# Changing an antibody Fv against a winged helix-turn-helix protein

The target is a winged helix-turn-helix domain-containing protein from an unclassified Sphingorhabdus.

Target sequence (residues cited without a prefix): MNRLERSVTIHEQTVILTAKEFDLTEMFFKNTDRTLSRHYIMQTIWRTTATLATRTLDMHISRVRAKLDLRSENGFRISTVFGYGYRLELRSKP

Starting Fv (H: for heavy and L: for light, each chain numbered sequentially): VH: QVQLVQSGAEVKKPGASVKVSCKASGYTYTIVEYHWVRQAPGQRPEWMGWILNVGPYTKYSQKFQDRVNLTRDTSASTVFMELINLRFEDTAIYYCIRFDDGSPWGQGTLVTVSS VL: EIVLTQSPLSLPVTLGQPASISCRSSQDDSNGKLKKGLNWFQQRPGQSPRRLIYKASNRTSGVPDRFSGSGSGTDFTLRISRVEAEDIGVYYCMQSPKGPYTFGQGTRLEIK

Here is the predicted structure of the unmutated complex.
């Protein structure tokens, strides 16, 4: 096991992430059920509010969703709050 | 190389509670669910729930949700399982588990409930 | 909840011979997702369990290649191509895609 690798193990599988992907993921998991504005995420993770950094955020969200299966109704999901930002939720299945 | 080290065996009376600790050895940069499973003598393992080492996320088996509480310390290096209102049928070995590659189980904590 | 039924419950084998253990699920209501969370564990005498197989067919790091898993839908199999003395123990299947997570009854593998 590489102690310096940035990993997430949910859904019983380990996924290795880049530094930005991991920091973004950790931010969401620390802010459960809170809608985080694009501006706040950009300032916190990328330390900027430039428009190009906003596109970078959307791209990273898409990659994190895909890598960690964060779109499902079963378990964790990152939801888009259109016009504002993103929110991590824990969804239960019957 | 990561190992899960659990607290030692406990003997309890019916109606008491027990709190079992589980600490990951070694440094890791990870977000991971810690699961708790028990195994009574001669029985199949039984899943109790999980706690994530980041955020306030827990999930409980419906069977245990009224009697089990999963917590962690502020550093997230140690997770805890508390089971209240103990009964004789709670006598089992309790394991903490990470389901990462290599799926390390803790060494187990025997909890014996006797009068 | 999903019930996993293993067969056989006791499996005496001769060293060097193959062994197969079946795990059948009571439901396939995970829309084909049961395979993605079907695990096999080995519990040697006096030891805690360890995972052999995840996602029905993927070996965990350090598990010998004589262990293999297969199956889909509701029927899954763990196979040991050549049983060795160290393989004695109890084998469990476990499903995780649908809560609560559940285990099979176990199969005790023993040498004839």
């Amino acid at each position: 096991m590489n102690r310096l690798e940035r990993s997430v193990t949910i859904h019983e599988q380990t996924v290795i992430l880049t530094a930005k992907e991991f920091d973004l993921t950790e931010m969401f998991f620390k802010n459960t059920d809170r809608t985080l504005s694009r501006h706040y995420i950009m300032q916190t993770i990328w330390r900027t509010t430039a428009t190009l950094a906003t596109r970078t955020l959307d791209m990273h969200i898409s990659r994190v969703r895909a890598k960690l299966d964060l779109r499902s109704e079963n378990g964790f999901r990152i939801s888009t709050v259109f016009g504002y930002g993103y929110r991590l939720e824990l969804r239960s299945k019957p | 190389q990561v190992q899960l080290v659990q607290s030692g065996a406990e003997v309890k009376k019916p109606g008491a509670s027990v709190k079992v600790s589980c600490k990951a050895s070694g440094y890791t940069y990870t977000i991971v669910e810690y699961h708790w499973v028990r195994q009574a003598p001669g029985q199949r393992p039984e899943w109790m729930g999980w706690i994530l080492n980041v955020g306030p996320y827990t999930k409980y088996s419906q069977k245990f949700q009224d009697r089990v509480n999963l917590t962690r310390d502020t550093s997230a290096s140690t997770v805890f399982m508390e089971l209240i209102n103990l009964r004789f049928e709670d006598t089992a070995i309790y394991y903490c588990i990470r389901f990462d590659d290599g799926s390390p189980w803790g060494q187990g904590t025997l909890v014996t409930v006797s009068s | 909840e999903i019930v996993l039924t293993q067969s056989p419950l006791s499996l005496p084998v001769t060293l060097g011979q193959p062994a197969s253990i079946s795990c059948r699920s009571s439901q396939d209501d995970s829309n084909g997702k049961l395979k993605k969370g079907l695990n096999w564990f080995q519990q040697r005498p006096g030891q805690s369990p360890r995972r052999l197989i995840y996602k029905a067919s993927n070996r965990t790091s350090g598990v010998p290649d004589r262990f293999s898993g297969s199956g889909s839908g509701t029927d899954f199999t763990l196979r040991i191509s050549r049983v060795e003395a160290e393989d004695i123990g109890v084998y469990y299947c476990m499903q995780s895609p649908k809560g609560p997570y559940t285990f099979g009854q176990g199969t005790r593998l023993e040498i004839k």

All structures and binding outcomes here come from computed models of the complex, and none has been measured.

## Step 1: H:p.Phe99Thr

The predicted interface with H:p.Phe99Thr is likely on a par with that of the starting design, which remains the parent. In CDR-H3, both the ring and the smaller threonine rest against target Glu12, so that contact doesn't seem to need an aromatic. H:Glu33 loses touch with Ile10, and H:Trp50 with Phe76, at no evident cost.

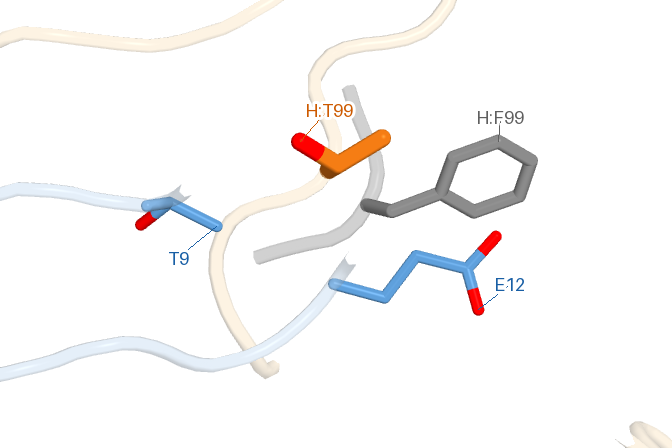
H:p.Phe99Thr near Thr9 and Glu12, with the old side chain gray, the new one orange and target residues blue. Throughout, dashed lines are the polar contacts of just the one model drawn; the discussion ignores those that don't recur across predictions.

## Step 2: H:p.Tyr57Arg

Here's what H:p.Tyr57Arg does to this binder: it raises predicted affinity. The CDR-H2 tyrosine lies against Phe29, Thr32, Phe76, Leu88 and Leu90, hydrogen bonding to Thr32. Arginine keeps only the packing with Thr32, Phe76 and Leu90, but adds a salt bridge to Asp33, while H:Ile31 picks up Phe29.

My inference is that a flexible chain fits this polar edge of a hydrophobic patch better than a rigid ring, though the charge could also help. This design becomes the parent.

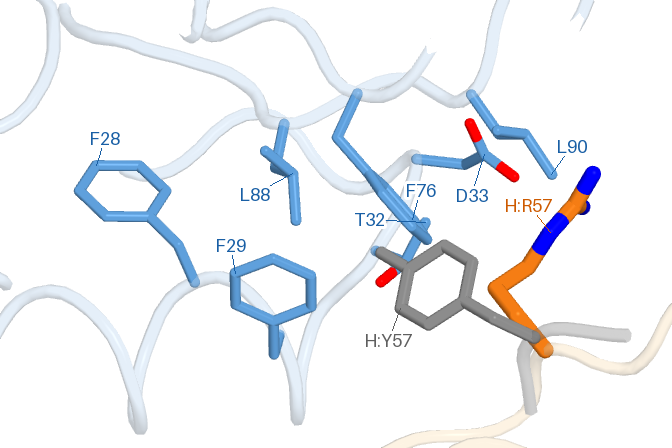
H:p.Tyr57Arg among target Phe29, Thr32, Asp33, Phe76, Leu88 and Leu90.

## Step 3: H:p.Tyr29Trp + H:p.Arg57Tyr

I'd call H:p.Tyr29Trp + H:p.Arg57Tyr a loser for predicted binding. In CDR-H1, H:Tyr29 sits against Arg6 and Phe22 and shares a backbone hydrogen bond with Ser7. The bulkier tryptophan only grazes the first two and loses the bond.

Restoring H:Tyr57 gives up the Asp33 salt bridge, and its ring returns to Phe29 as H:Ile31 leaves it. Elsewhere, H:Tyr27 gains Arg3. Undoing step 2 could explain the drop by itself, so I can't blame the tryptophan. The parent stays.

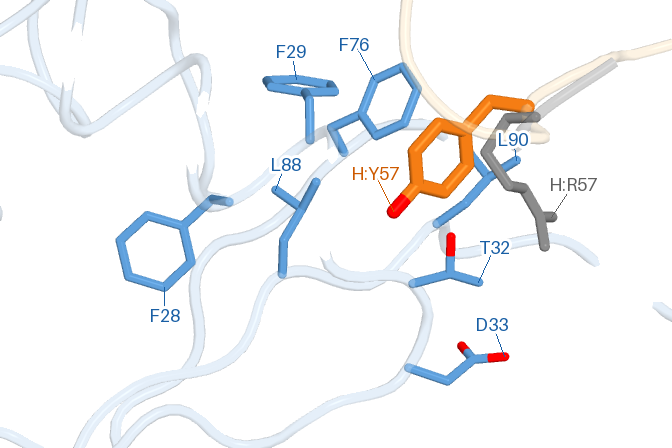
H:p.Arg57Tyr with target Phe29, Thr32, Asp33, Phe76, Leu88 and Leu90.

## Step 4: L:p.Asn31Lys + L:p.Ser96Glu

With L:p.Asn31Lys + L:p.Ser96Glu, the modelled interface is likely worse than the parent's. Neither residue at L:31, in CDR-L1, makes a lasting target contact. In CDR-L3, L:Ser96 hydrogen bonds to Glu12, whereas glutamate presses against His11 and Glu12, bringing two negative charges together.

That repulsion is the plausible cause, although the changes aren't tested separately. L:Arg51 also gains contact with Glu12, but the pair is dropped.

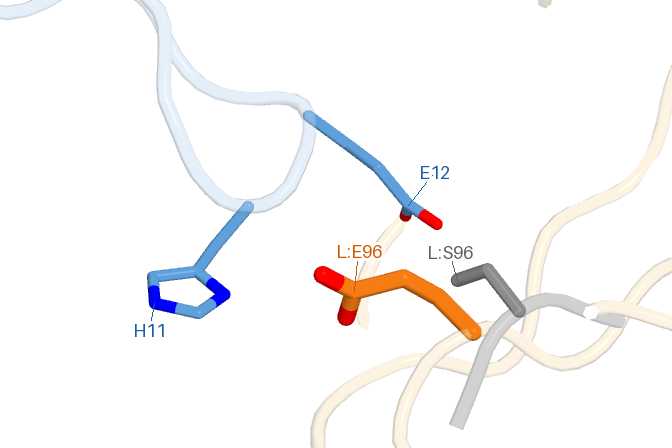
L:p.Ser96Glu beside target His11 and Glu12.

## Step 5: H:p.Glu33Leu + L:p.Tyr101Arg

The effect of H:p.Glu33Leu + L:p.Tyr101Arg is to raise expected affinity. In CDR-H1, leucine keeps the glutamate's backbone hydrogen bond with Thr9 and its packing against Ile10, but gives up a salt bridge to Lys93. In CDR-L3, arginine trades the tyrosine's Glu12 hydrogen bond and Pro94 contact for a salt bridge to Glu12. The backbone bond between H:Tyr29 and Ser7 disappears.

Both changes make chemical sense, with a hydrocarbon beside isoleucine and a positive charge beside glutamate, and either could supply the gain. Both go into the parent.

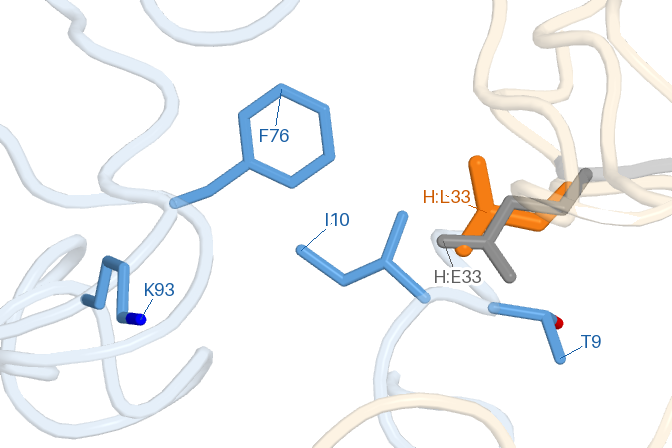
H:p.Glu33Leu with target Thr9, Ile10, Phe76 and Lys93.

## Step 6: H:p.Ile31Pro + L:p.Asn39Gln

I'd rate H:p.Ile31Pro + L:p.Asn39Gln a heavy loser for computed binding. H:Ile31 pairs its backbone with Ser7 and Thr9 on a target strand, and tucks its side chain among Val8 and the helix residues Phe22, Thr25, Glu26 and Phe29. Proline, which has no backbone NH to donate, loses the Ser7 bond along with the Thr25 and Glu26 contacts.

Both residues at L:39 merely brush Glu12, so I suspect the proline. New packing of H:Thr30 against Ser7 and H:Leu33 against Phe76 doesn't compensate, and neither change is kept.

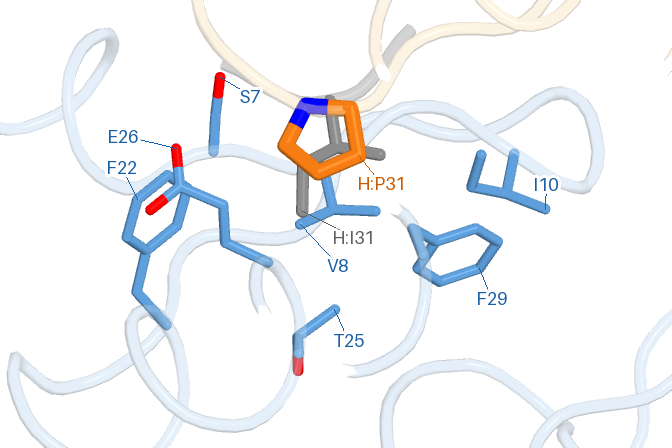
H:p.Ile31Pro among target Ser7, Val8, Phe22, Thr25, Glu26 and Phe29.

## Step 7: H:p.Thr58Ser + H:p.Phe99Leu

The computed interface for H:p.Thr58Ser + H:p.Phe99Leu likely matches the parent's. Position H:58 has no stable target contact with either residue. Leucine at H:99 meets Glu12 just as phenylalanine and threonine do, again suggesting a tolerant position. The parent is unchanged.

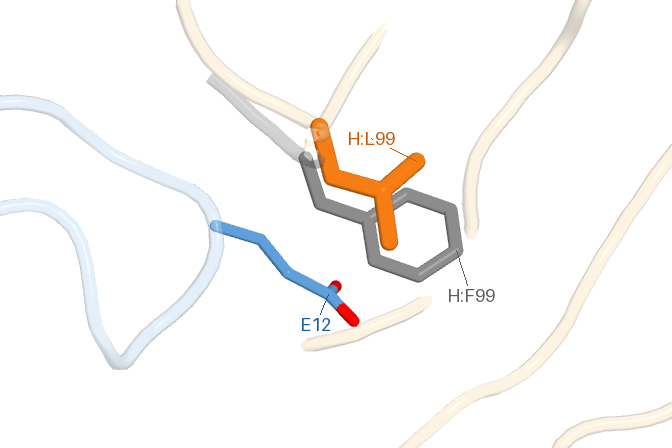
H:p.Phe99Leu next to target Glu12.

## Step 8: H:p.Tyr29Leu + L:p.Lys55Ser

Here's what H:p.Tyr29Leu + L:p.Lys55Ser does: it leaves predicted affinity about where it is. Leucine keeps the Phe22 contact, adds Glu5 and forms a backbone hydrogen bond with Arg6. In CDR-L2, the short serine loses the lysine's hydrogen bond to Gln13 and hardly reaches it. A gain and a loss may cancel, or both may be unimportant. Neither change carries forward.

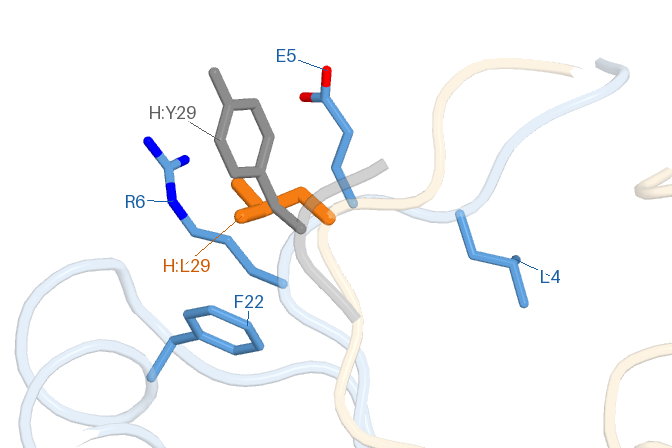
H:p.Tyr29Leu with target Leu4, Glu5, Arg6 and Phe22.

## Step 9: H:p.Arg57Ile

I'd call H:p.Arg57Ile neutral for predicted binding. Isoleucine holds on to Thr32 but loses Leu90 and the Asp33 salt bridge. The bridge therefore looks dispensable, and step 2 may owe more to removing tyrosine than to adding charge. The parent keeps arginine.

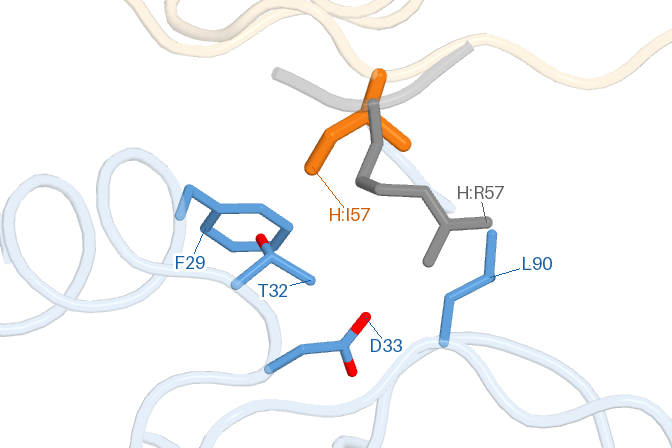
H:p.Arg57Ile near target Phe29, Thr32, Asp33 and Leu90.

## Step 10: H:p.Tyr29Arg

The predicted interface with H:p.Tyr29Arg is likely better than the parent's. Tyrosine here contacts only Phe22. Arginine preserves that, adds a backbone hydrogen bond with Arg6, and forms salt bridges to Asp23 and Glu26 on the helix.

Its hydrocarbon stem can cover a ring while its tip reaches acids, which apparently outweighs sitting near the positive Arg6. The change joins the parent.

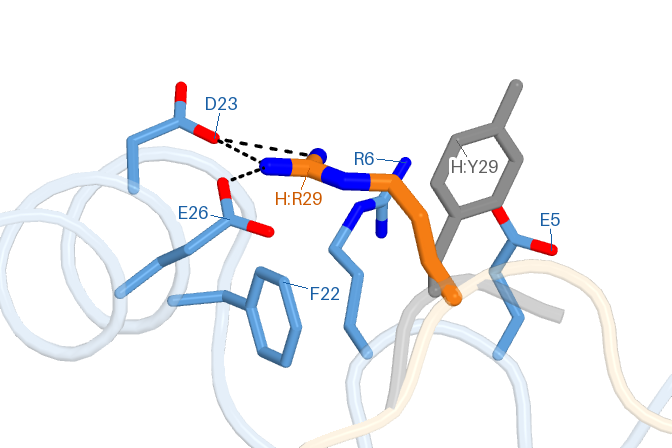
H:p.Tyr29Arg among target Glu5, Arg6, Phe22, Asp23 and Glu26.

## Step 11: H:p.Trp50Ser

As for H:p.Trp50Ser, it keeps modelled affinity roughly unchanged. The CDR-H2 tryptophan covers Phe76 and Leu90, while serine makes no persistent contact. Meanwhile H:Val54 gains Phe29, H:Asp100 gains Leu4, and the H:Asp101 backbone bonds to Thr14. These may offset the loss, or the big ring may contribute less than its size suggests. Tryptophan stays.

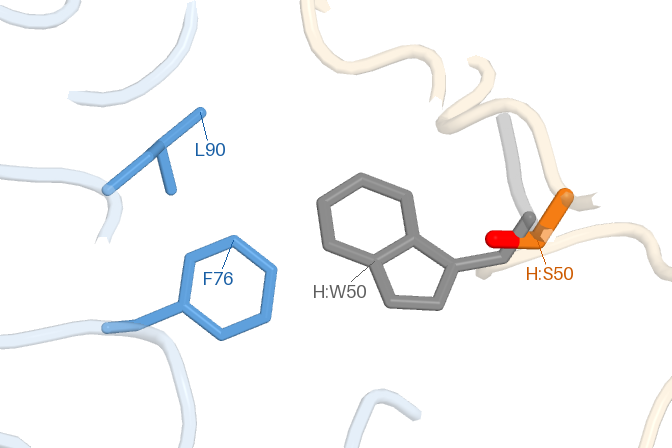
H:p.Trp50Ser beside target Phe76 and Leu90.

## Step 12: H:p.Arg57Gly + H:p.Phe99Ile

I'd put H:p.Arg57Gly + H:p.Phe99Ile down as neutral for expected binding. Glycine gives up Thr32 and Asp33 and only skims Leu90, and H:Ile99 loses steady contact with Glu12. The hydrogen bonds from H:Thr30 to Ser7 and the packing of H:Val32 against Thr9 also go.

In return, H:Leu52 reaches Phe76, and H:Asp100 meets His11 while approaching the like-charged Glu12. The contacts don't readily explain why so much loss is tolerated. The parent stands.

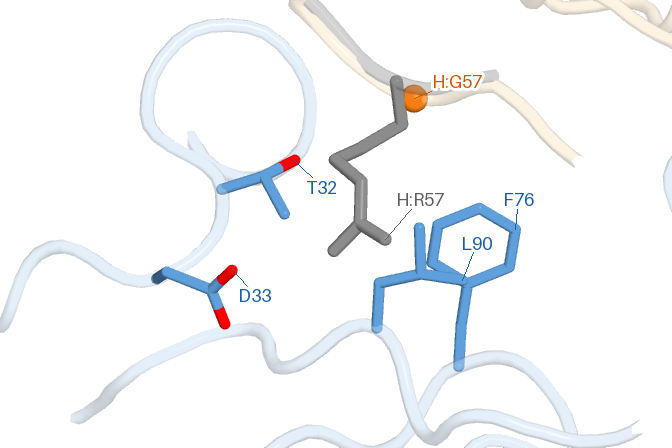
H:p.Arg57Gly with target Thr32, Asp33, Phe76 and Leu90.

## Step 13: H:p.Gly55Thr

With H:p.Gly55Thr, the modelled interface is likely about equal to the parent's. The CDR-H2 glycine is just within reach of Phe29 and Lys30, and threonine settles against Lys30. H:Thr28 also gains Leu4, and H:Val54 gains Phe29. This extra packing brings no clear benefit and the change isn't kept.

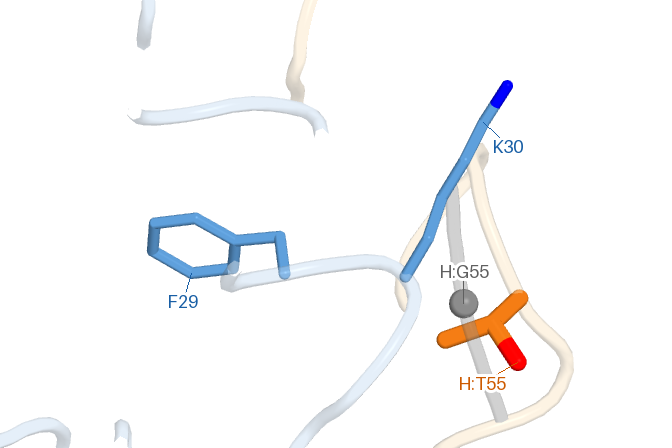
H:p.Gly55Thr near target Phe29 and Lys30.

## Step 14: H:p.Arg29Lys

Here's what H:p.Arg29Lys does to predicted affinity: very little. Lysine retains the Arg6 backbone bond and the Phe22 packing. It loses the salt bridges to Asp23 and Glu26, but also the close approach to Arg6's charge, and H:Thr30 loses its bonds to Ser7.

I infer that a long, positive side chain near the acidic helix may be enough without direct salt bridges. Arginine remains in the parent.

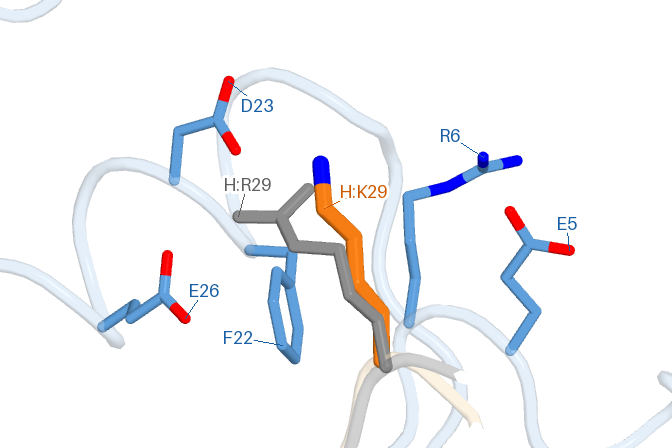
H:p.Arg29Lys among target Glu5, Arg6, Phe22, Asp23 and Glu26.

## Step 15: H:p.Leu52Ile + H:p.Asp101Glu

I'd call H:p.Leu52Ile + H:p.Asp101Glu a winner for predicted binding. In CDR-H2, leucine touches only Phe29, while the differently branched isoleucine spans Phe29 and Phe76. In CDR-H3, aspartate has no consistent contact, whereas glutamate hydrogen bonds to Thr14 through its backbone, so any benefit there may come from loop position.

H:Val54 also gains Phe29, H:Arg29 moves clear of Arg6's charge, and H:Val32 loses Thr9. Similar Phe76 and Thr14 contacts appear in neutral steps, so neither is a full explanation. Both changes enter the parent.

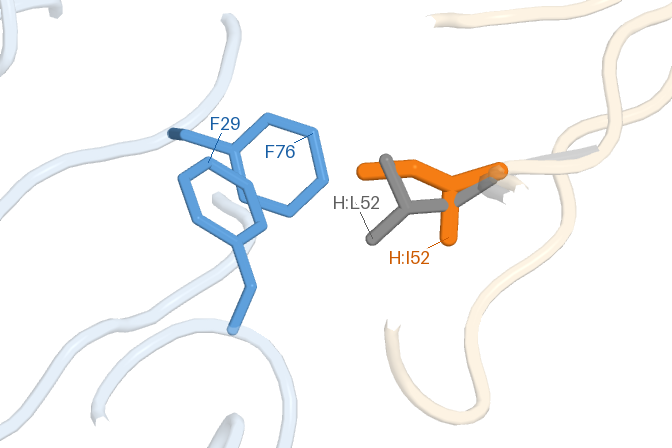
H:p.Leu52Ile with target Phe29 and Phe76.

## Step 16: H:p.Pro56Asp

The computed interface for H:p.Pro56Asp is likely no better or worse than the parent's. The CDR-H2 proline leans on Thr32, while aspartate finds no steady partner, and H:Ile52 loses Phe76. Possible compensation comes from H:Arg57 bonding to the Thr32 backbone, H:Thr28 bonding to Asn2, and L:Met94 meeting Glu12. Proline is retained.

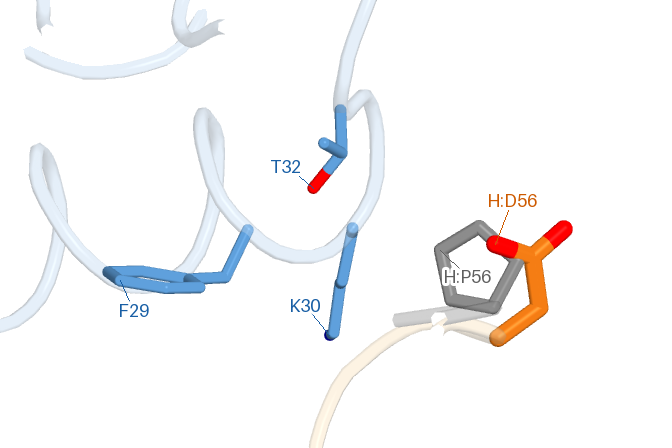
H:p.Pro56Asp near target Phe29, Lys30 and Thr32.

## The final design and what the predictions favor

The best design comes from step 15, and its predicted binding is far better than the starting design's, with a confidently modelled interface. It carries H:p.Tyr29Arg + H:p.Glu33Leu + H:p.Leu52Ile + H:p.Tyr57Arg + H:p.Asp101Glu + L:p.Tyr101Arg.

Final sequence: VH: QVQLVQSGAEVKKPGASVKVSCKASGYTRTIVLYHWVRQAPGQRPEWMGWIINVGPRTKYSQKFQDRVNLTRDTSASTVFMELINLRFEDTAIYYCIRFDEGSPWGQGTLVTVSS VL: EIVLTQSPLSLPVTLGQPASISCRSSQDDSNGKLKKGLNWFQQRPGQSPRRLIYKASNRTSGVPDRFSGSGSGTDFTLRISRVEAEDIGVYYCMQSPKGPRTFGQGTRLEIK

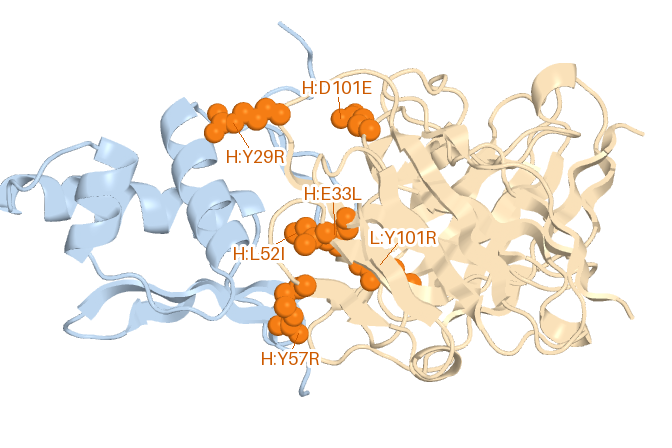
The whole final complex, with the target pale blue, the binder pale orange and side chains that differ from the start as orange spheres.

The predictions favor a CDR-H1 that pairs its backbone with the target at Arg6, Ser7 and Thr9. Along that loop, they favor a long, positive residue at H:29 near Asp23 and Glu26, and a hydrophobic H:Ile31 between strand and helix.

Two further gains come as pairs. One combines nonpolar H:Leu33 against Ile10 with positive L:Arg101 at Glu12, where L:Ser96 also offers a hydrogen bond. The other combines branched H:Ile52 across Phe29 and Phe76 with H:Glu101 beside Thr14.

Positions H:50, H:55, H:56, H:58 and H:99 tolerate the replacements tried without improving, and H:57 does about as well with isoleucine or glycine as with arginine. The models argue against tyrosine at H:57 and, on the evidence of paired changes, against an acid at L:96 and especially proline at H:31.